# Tuning a minibinder against a bacterial helix-turn-helix protein

The target is a bacterial DNA-binding helix-turn-helix protein, or possibly one domain of it. Its site combines leucine-rich helices and neighbouring loops, with both basic and acidic side chains. All structures and binding outcomes here come from computer modelling rather than measurement.

Target sequence: MEGLDLLKIGEAIKIRRIKRRIHQTKLAEQLGISQTHLSNAENGRVMLSLKALLKLKRIFDCTLDELVDPENYDELGKKKEKVKRYKLVRCSE

Starting binder, 66 residues: SFEALKSEMLAKLKAVGDDEEKIKQFVMSQGFSEENSQLVAEVAEDEGYEKAAVGFAIMVFMEANQ

Predicted structure:
Amino acid sequence: MEGLDLLKIGEAIKIRRIKRRIHQTKLAEQLGISQTHLSNAENGRVMLSLKALLKLKRIFDCTLDELVDPENYDELGKKKEKVKRYKLVRCSE
Amino acid sequence: SFEALKSEMLAKLKAVGDDEEKIKQFVMSQGFSEENSQLVAEVAEDEGYEKAAVGFAIMVFMEANQ
């Protein structure tokens, strides 16, 4: 049951928070959780509730996909193309 | 894979129809709390089936890892 990676999810949350220059204490307050709980989530130790995740997506103006499946989306929220199928690395060489 | 789980959840939600209460009851019938089931139903009404399917898939994943 390893469909989601808590470490990568936590990293994605932390990166988005830092880019928006939101202190961890402030974001935890906005989510209605403790700072410790948010810290644990950012470090991949726990998964946030669906309620907290829905608040996060509104604050970050992103989708749940971008938070819970960050390997398939870039930092701007665009879904990554399946580059492996197109062999784009070799086009110019 | 999470993408396959999302696709399965999307199909199930679409089969229920557009009624928020029916969606809530369907999710509850799958073993989820009233609060979480209501959240999925609200996302479906506010943002559409695809976004609700993501939330539903997250809950299924979390339940499987309890």

Each candidate alters the working design, the best binder so far, and is compared with it. Changes always refer to binder residues.

## 1. K51E

Does the K51E variant hold on to the target more tightly?

Result: Yes, by prediction. On binder helix 4, the lysine only grazes target T63. Glutamate rests against target K57, T63 and L64, forming a salt bridge with K57 and a hydrogen bond to the L64 backbone. An acid apparently suits this spot because it can both pair with lysine and accept a hydrogen bond. K51E enters the working design.

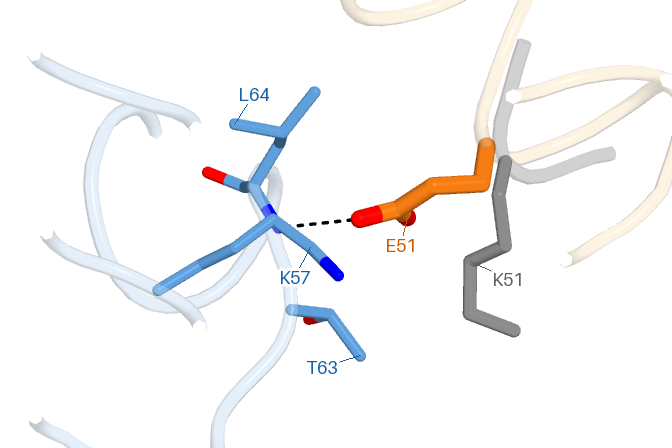
K51E beside target K57, T63 and L64, with the old side chain gray, the new one orange and target residues blue. In every panel, a dashed line is a polar contact in that particular model; the text counts only contacts that most of the models share.

## 2. K6A/I58V

In what direction, if any, would K6A/I58V move binding?

Result: Sharply downward, in the model. Alanine on helix 1 gives up a salt bridge to target D65 and meets L50 as the pose shifts. Valine on helix 4 keeps target V68 but trades L53 for L4 and I9. Either loss could be responsible.

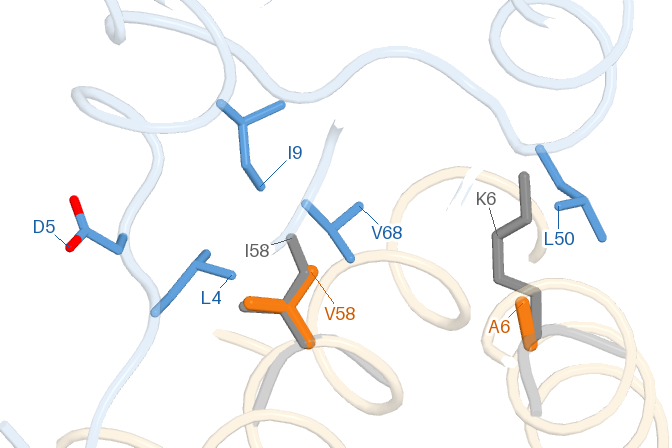
K6A/I58V near target L4, I9, L50 and V68, with the old binder laid onto the new pose.

## 3. E35Y/L39Q

Would E35Y/L39Q be worth keeping for binding purposes?

Result: No, predicted binding declines. On helix 3, tyrosine replaces the salt bridge to target K51 with a hydrogen bond and packing. Glutamine keeps target L54 but loses K51. Both the missing charge and the more polar packing surface may contribute.

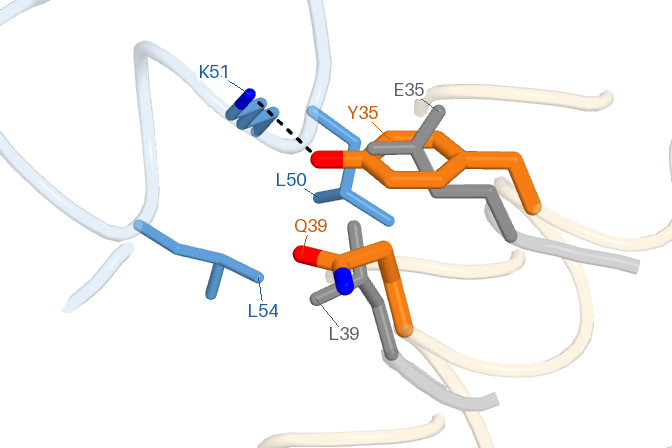
E35Y/L39Q beside target L50, K51 and L54.

## 4. F2V

Does F2V give a tighter hold?

Result: Seemingly not; the modelled grip stays similar. Valine on helix 1 retains target G3 and L4 and exchanges V68 for D69, while other binder residues pick up hydrophobic contacts. The ring appears dispensable, but the working design keeps F2.

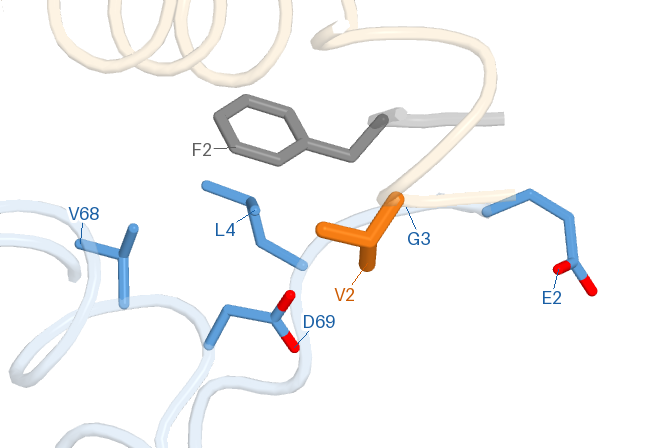
F2V beside target G3, L4, V68 and D69.

## 5. E51K/I58V

Which way, if any, would E51K/I58V move binding?

Result: Steeply downward, by prediction. Lysine forfeits the salt bridge to target K57 and the bond to the L64 backbone. The shorter valine reaches target V68 but no longer L53, which may add to the cost.

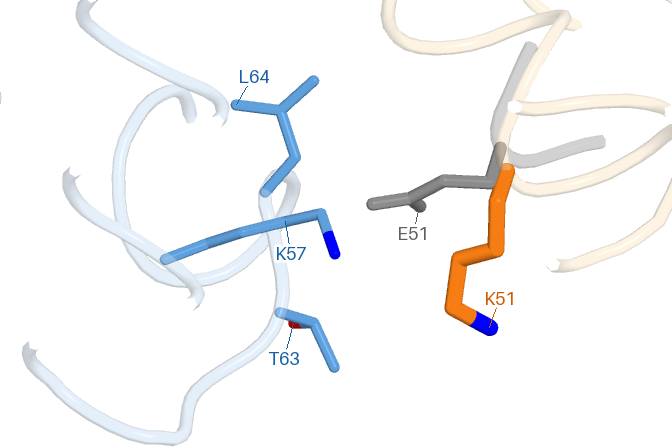
E51K beside target K57, T63 and L64.

## 6. S29G/G55A

If S29G/G55A were adopted, would it be worth keeping?

Result: Not especially; computed binding barely changes. Position 29, on helix 2, has no lasting target contact either way. On helix 4, glycine skims target L50 and L64, whereas alanine's methyl settles against L50. The pair is left out.

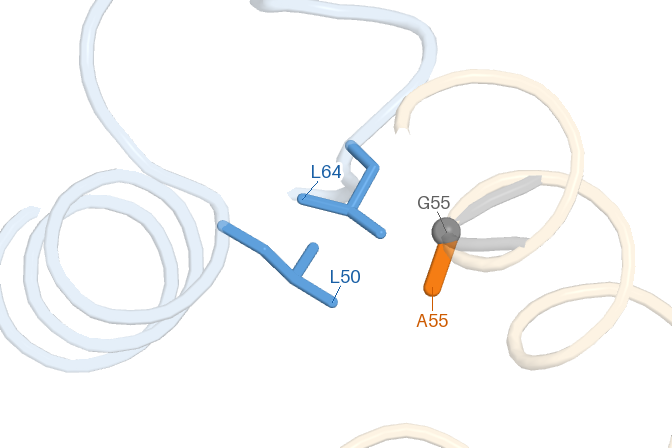
G55A near target L50 and L64, with the old binder laid onto the new pose.

## 7. V54A/F61W

Does V54A/F61W grip the target more firmly?

Result: Yes, in the model. On helix 4, alanine keeps target L64 and releases D65, while the ring at 61 moves from target G3 and L4 to L6 and M47. The broader tryptophan may cover that hydrophobic patch better, though neither change is tested alone. Both join the working design.

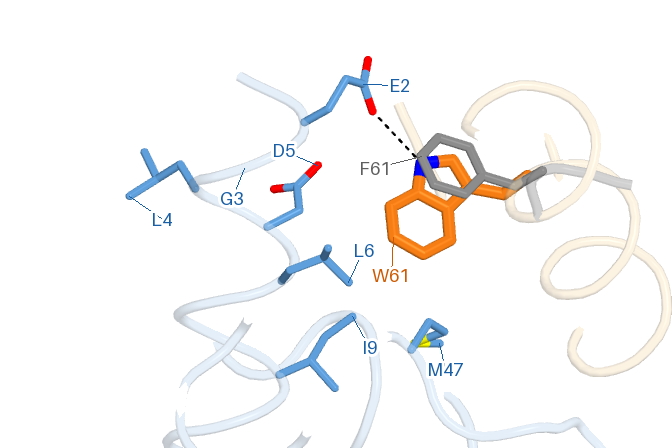
F61W beside target G3, L4, L6 and M47.

## 8. F2K/I58L

In what direction, if any, would F2K/I58L shift binding?

Result: Far downward, by prediction. Lysine gains a salt bridge to target D69 but loses phenylalanine's packing against D65 and V68. Leucine retains target V68 while losing L53 and L64. Since leucine and isoleucine are the same size, branching may matter here.

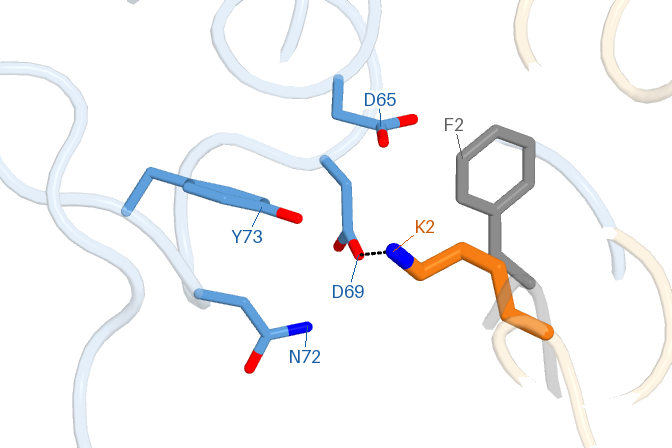
F2K near target D65, D69, N72 and Y73, with the old binder laid onto the new pose.

## 9. E35M/E47P

Would E35M/E47P be worth adopting?

Result: No, predicted binding falls greatly. The changes remove the helix 3 acids that pair with target K51 and K57, and proline can disrupt a helix. The candidate cannot be placed reliably on the target, so these explanations are tentative.

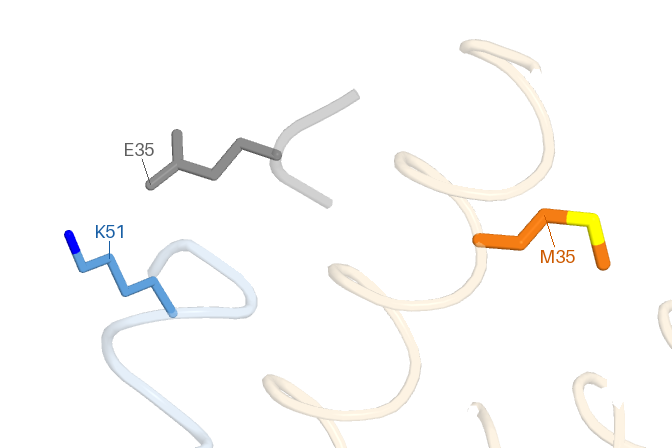
E35M near target K51, with the variant laid onto the earlier design's pose.

## 10. E51Q/W61F

Does E51Q/W61F hold the target more tightly?

Result: Seemingly not; its computed grip is similar. Glutamine loses the salt bridge to target K57 but keeps the L64 backbone bond, and a hydrogen bond to D65 replaces a close approach of two acids. Phenylalanine returns to target G3 and L4. Hydrogen bonding may therefore matter more at binder position 51 than negative charge. The working design stands.

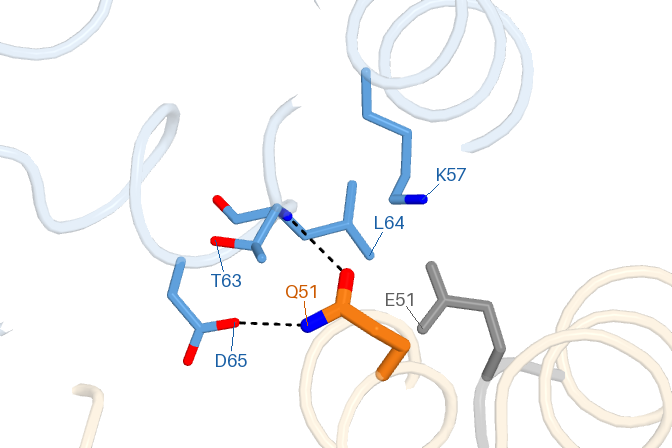
E51Q beside target K57, T63, L64 and D65.

## 11. L39R/E47R

Where, if anywhere, would L39R/E47R take binding?

Result: A long way down, in the model. Arginine 39 leaves target L54 and lies against L50 and the positive K51. Arginine 47 faces target K57 and R58, where glutamate had a salt bridge to K57. Binder E35 also loses its bridge. Charge repulsion is the likely cause.

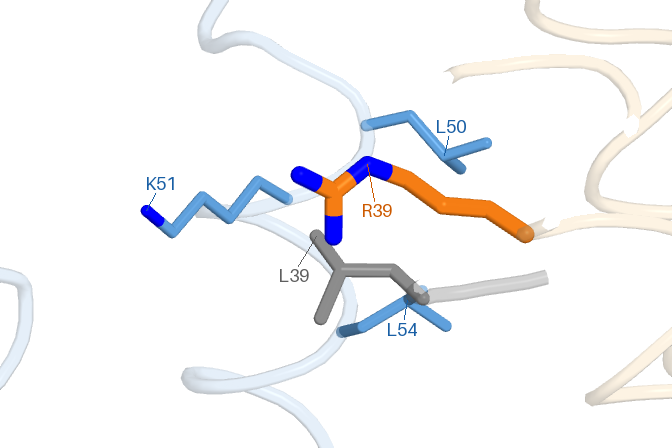
L39R beside target L50, K51 and L54.

## 12. E51K

Would E51K alone be worth keeping?

Result: No, predicted binding drops sharply. Lysine merely brushes target L64, without glutamate's packing, backbone hydrogen bond or salt bridge to K57. This single change isolates the importance of binder position 51.

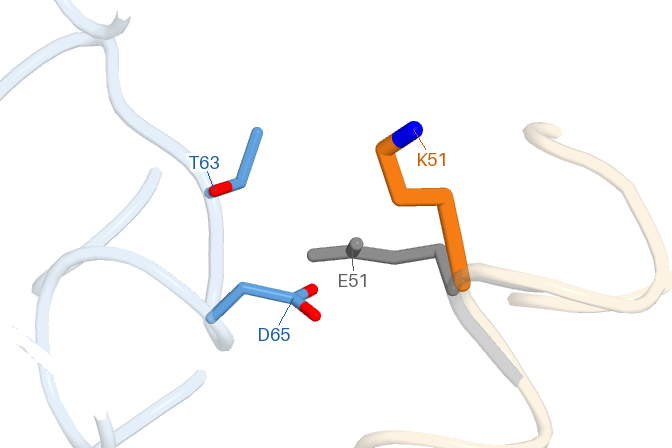
E51K near target T63 and D65, with the old binder laid onto the new pose.

## 13. E47Y/E51Y

Does E47Y/E51Y tighten the binder's hold?

Result: Seemingly not; the modelled grip loosens greatly. Bulky, neutral rings replace both acids that pair with target K57, a plausible cause. No dependable pose emerges, so the tyrosines' contacts are unknown.

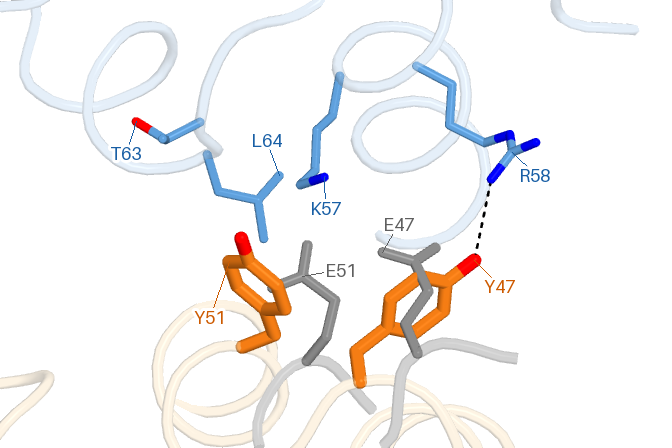
E47Y/E51Y with target K57, R58, T63 and L64.

## 14. E47I/E51H

Which way, if any, would E47I/E51H push binding?

Result: Strongly downward, by prediction. Isoleucine scarcely reaches target K57, and histidine only skims K57, T63 and L64. Losing both salt bridges and the backbone hydrogen bond probably explains the fall.

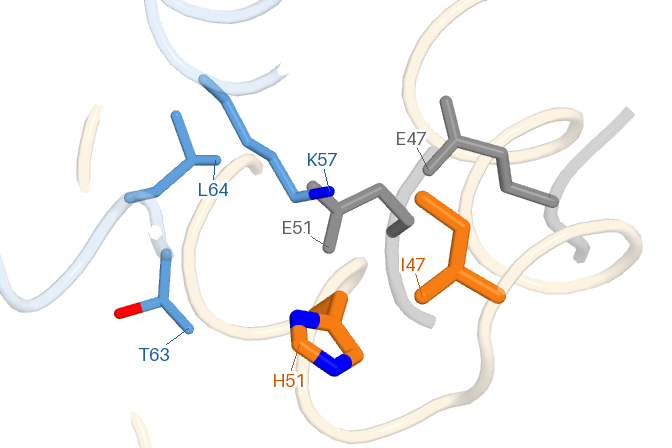
E47I/E51H beside target K57, T63 and L64.

## 15. L39A/M62G

Would L39A/M62G earn a place in the binder?

Result: No, computed binding declines. Leucine's packing against target K51 and L54 dwindles to faint contact with L50 and L54. On helix 4, glycine loses methionine's contact with target M47. Both changes strip away hydrophobic surface, and either may be costly.

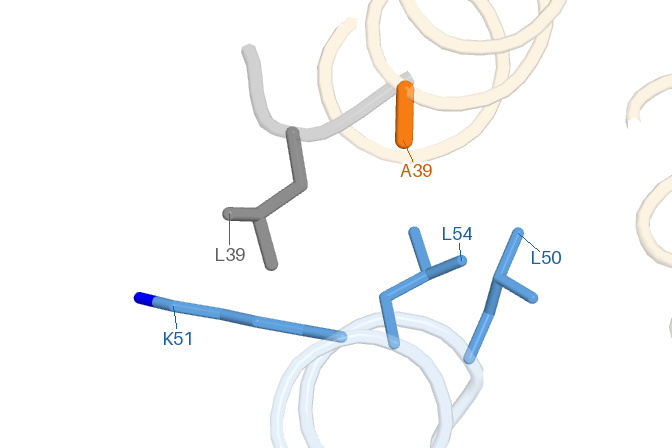
L39A beside target L50, K51 and L54.

## 16. E51K/W61F

Does E51K/W61F cling more tightly?

Result: Seemingly not; its predicted grip is much looser. Lysine again loses the bonds to target K57 and L64, while phenylalanine touches target M1 and L4 instead of L6 and M47. Candidate 12 suggests that E51K is enough to explain the drop.

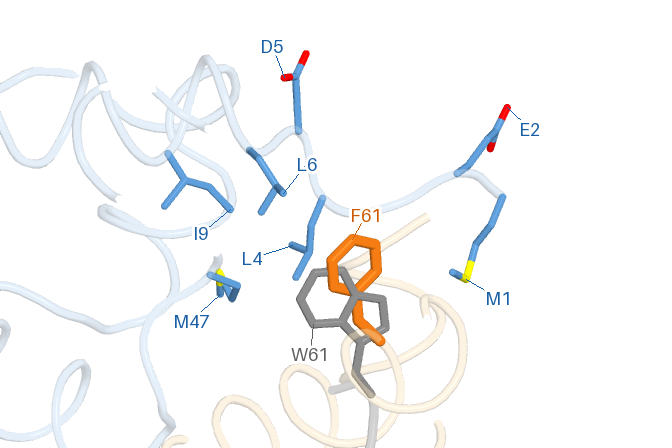
W61F beside target M1, L4, L6 and M47.

## 17. M9Q/E63M

In what direction, if any, would M9Q/E63M move binding?

Result: Upward, by prediction. Neither position 9 on helix 1 nor position 63 on helix 4 consistently touches the target, before or after, so the contacts do not explain the gain. Both changes enter the working design.

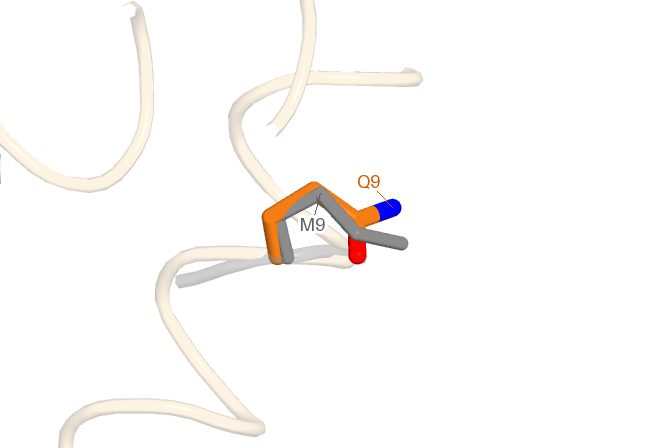
M9Q, with no target residue near enough to draw.

## 18. N36W/I58N

If N36W/I58N were adopted, would it be worth keeping?

Result: No, modelled binding falls steeply. Tryptophan adds bulk on helix 3, where asparagine only grazes target L50. I58N puts a polar group where isoleucine meets target L53, L64 and V68. Either could be unfavorable, but the pose is too uncertain to tell.

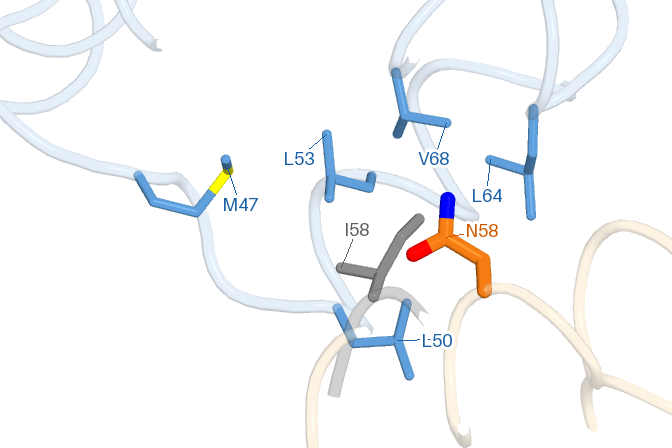
I58N with target M47, L50, L53, L64 and V68.

## What does this target want from a binder?

The best design is candidate 17, which carries M9Q/K51E/V54A/F61W/E63M. It has a confidently modelled interface and is predicted to bind far better than the start.

Final sequence: SFEALKSEQLAKLKAVGDDEEKIKQFVMSQGFSEENSQLVAEVAEDEGYEEAAAGFAIMVWMMANQ

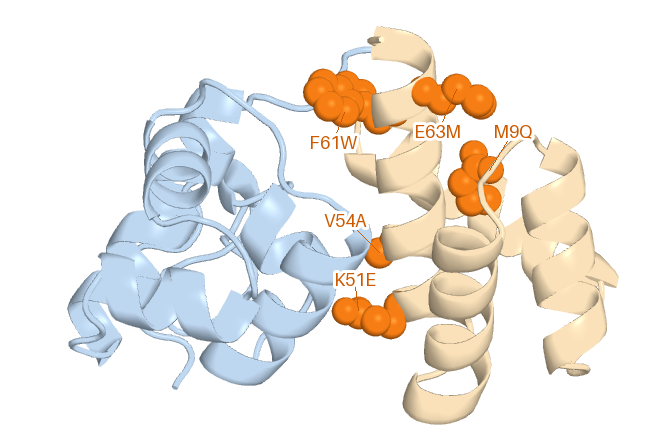
The final complex, with the target pale blue, the binder pale orange and side chains that differ from the start as orange spheres.

The predictions favor a hydrophobic face on binder helices 3 and 4. At its centre, I58 meets target L53, L64 and V68. Binder L39 and V43 cover target L54, binder M59 covers target L50, and binder W61 and M62 meet target M47. Every candidate replacing I58 or L39 fares worse, although each also carries a second change. There appears to be more latitude at position 2, where valine serves about as well as phenylalanine, and at 61, where either tested ring can work.

Around that face, the predictions favor matched polar groups. The clearest case is binder position 51, which wants a hydrogen-bond acceptor for the target L64 backbone: glutamate, or apparently glutamine. Acids at binder 35 and 47 pair with target K51 and K57, and binder K6 pairs with target D65. The models argue against lysine at binder 51, arginines facing the target's basic patch, removing the acids in pairs, and trimming the central hydrophobic side chains or making them polar.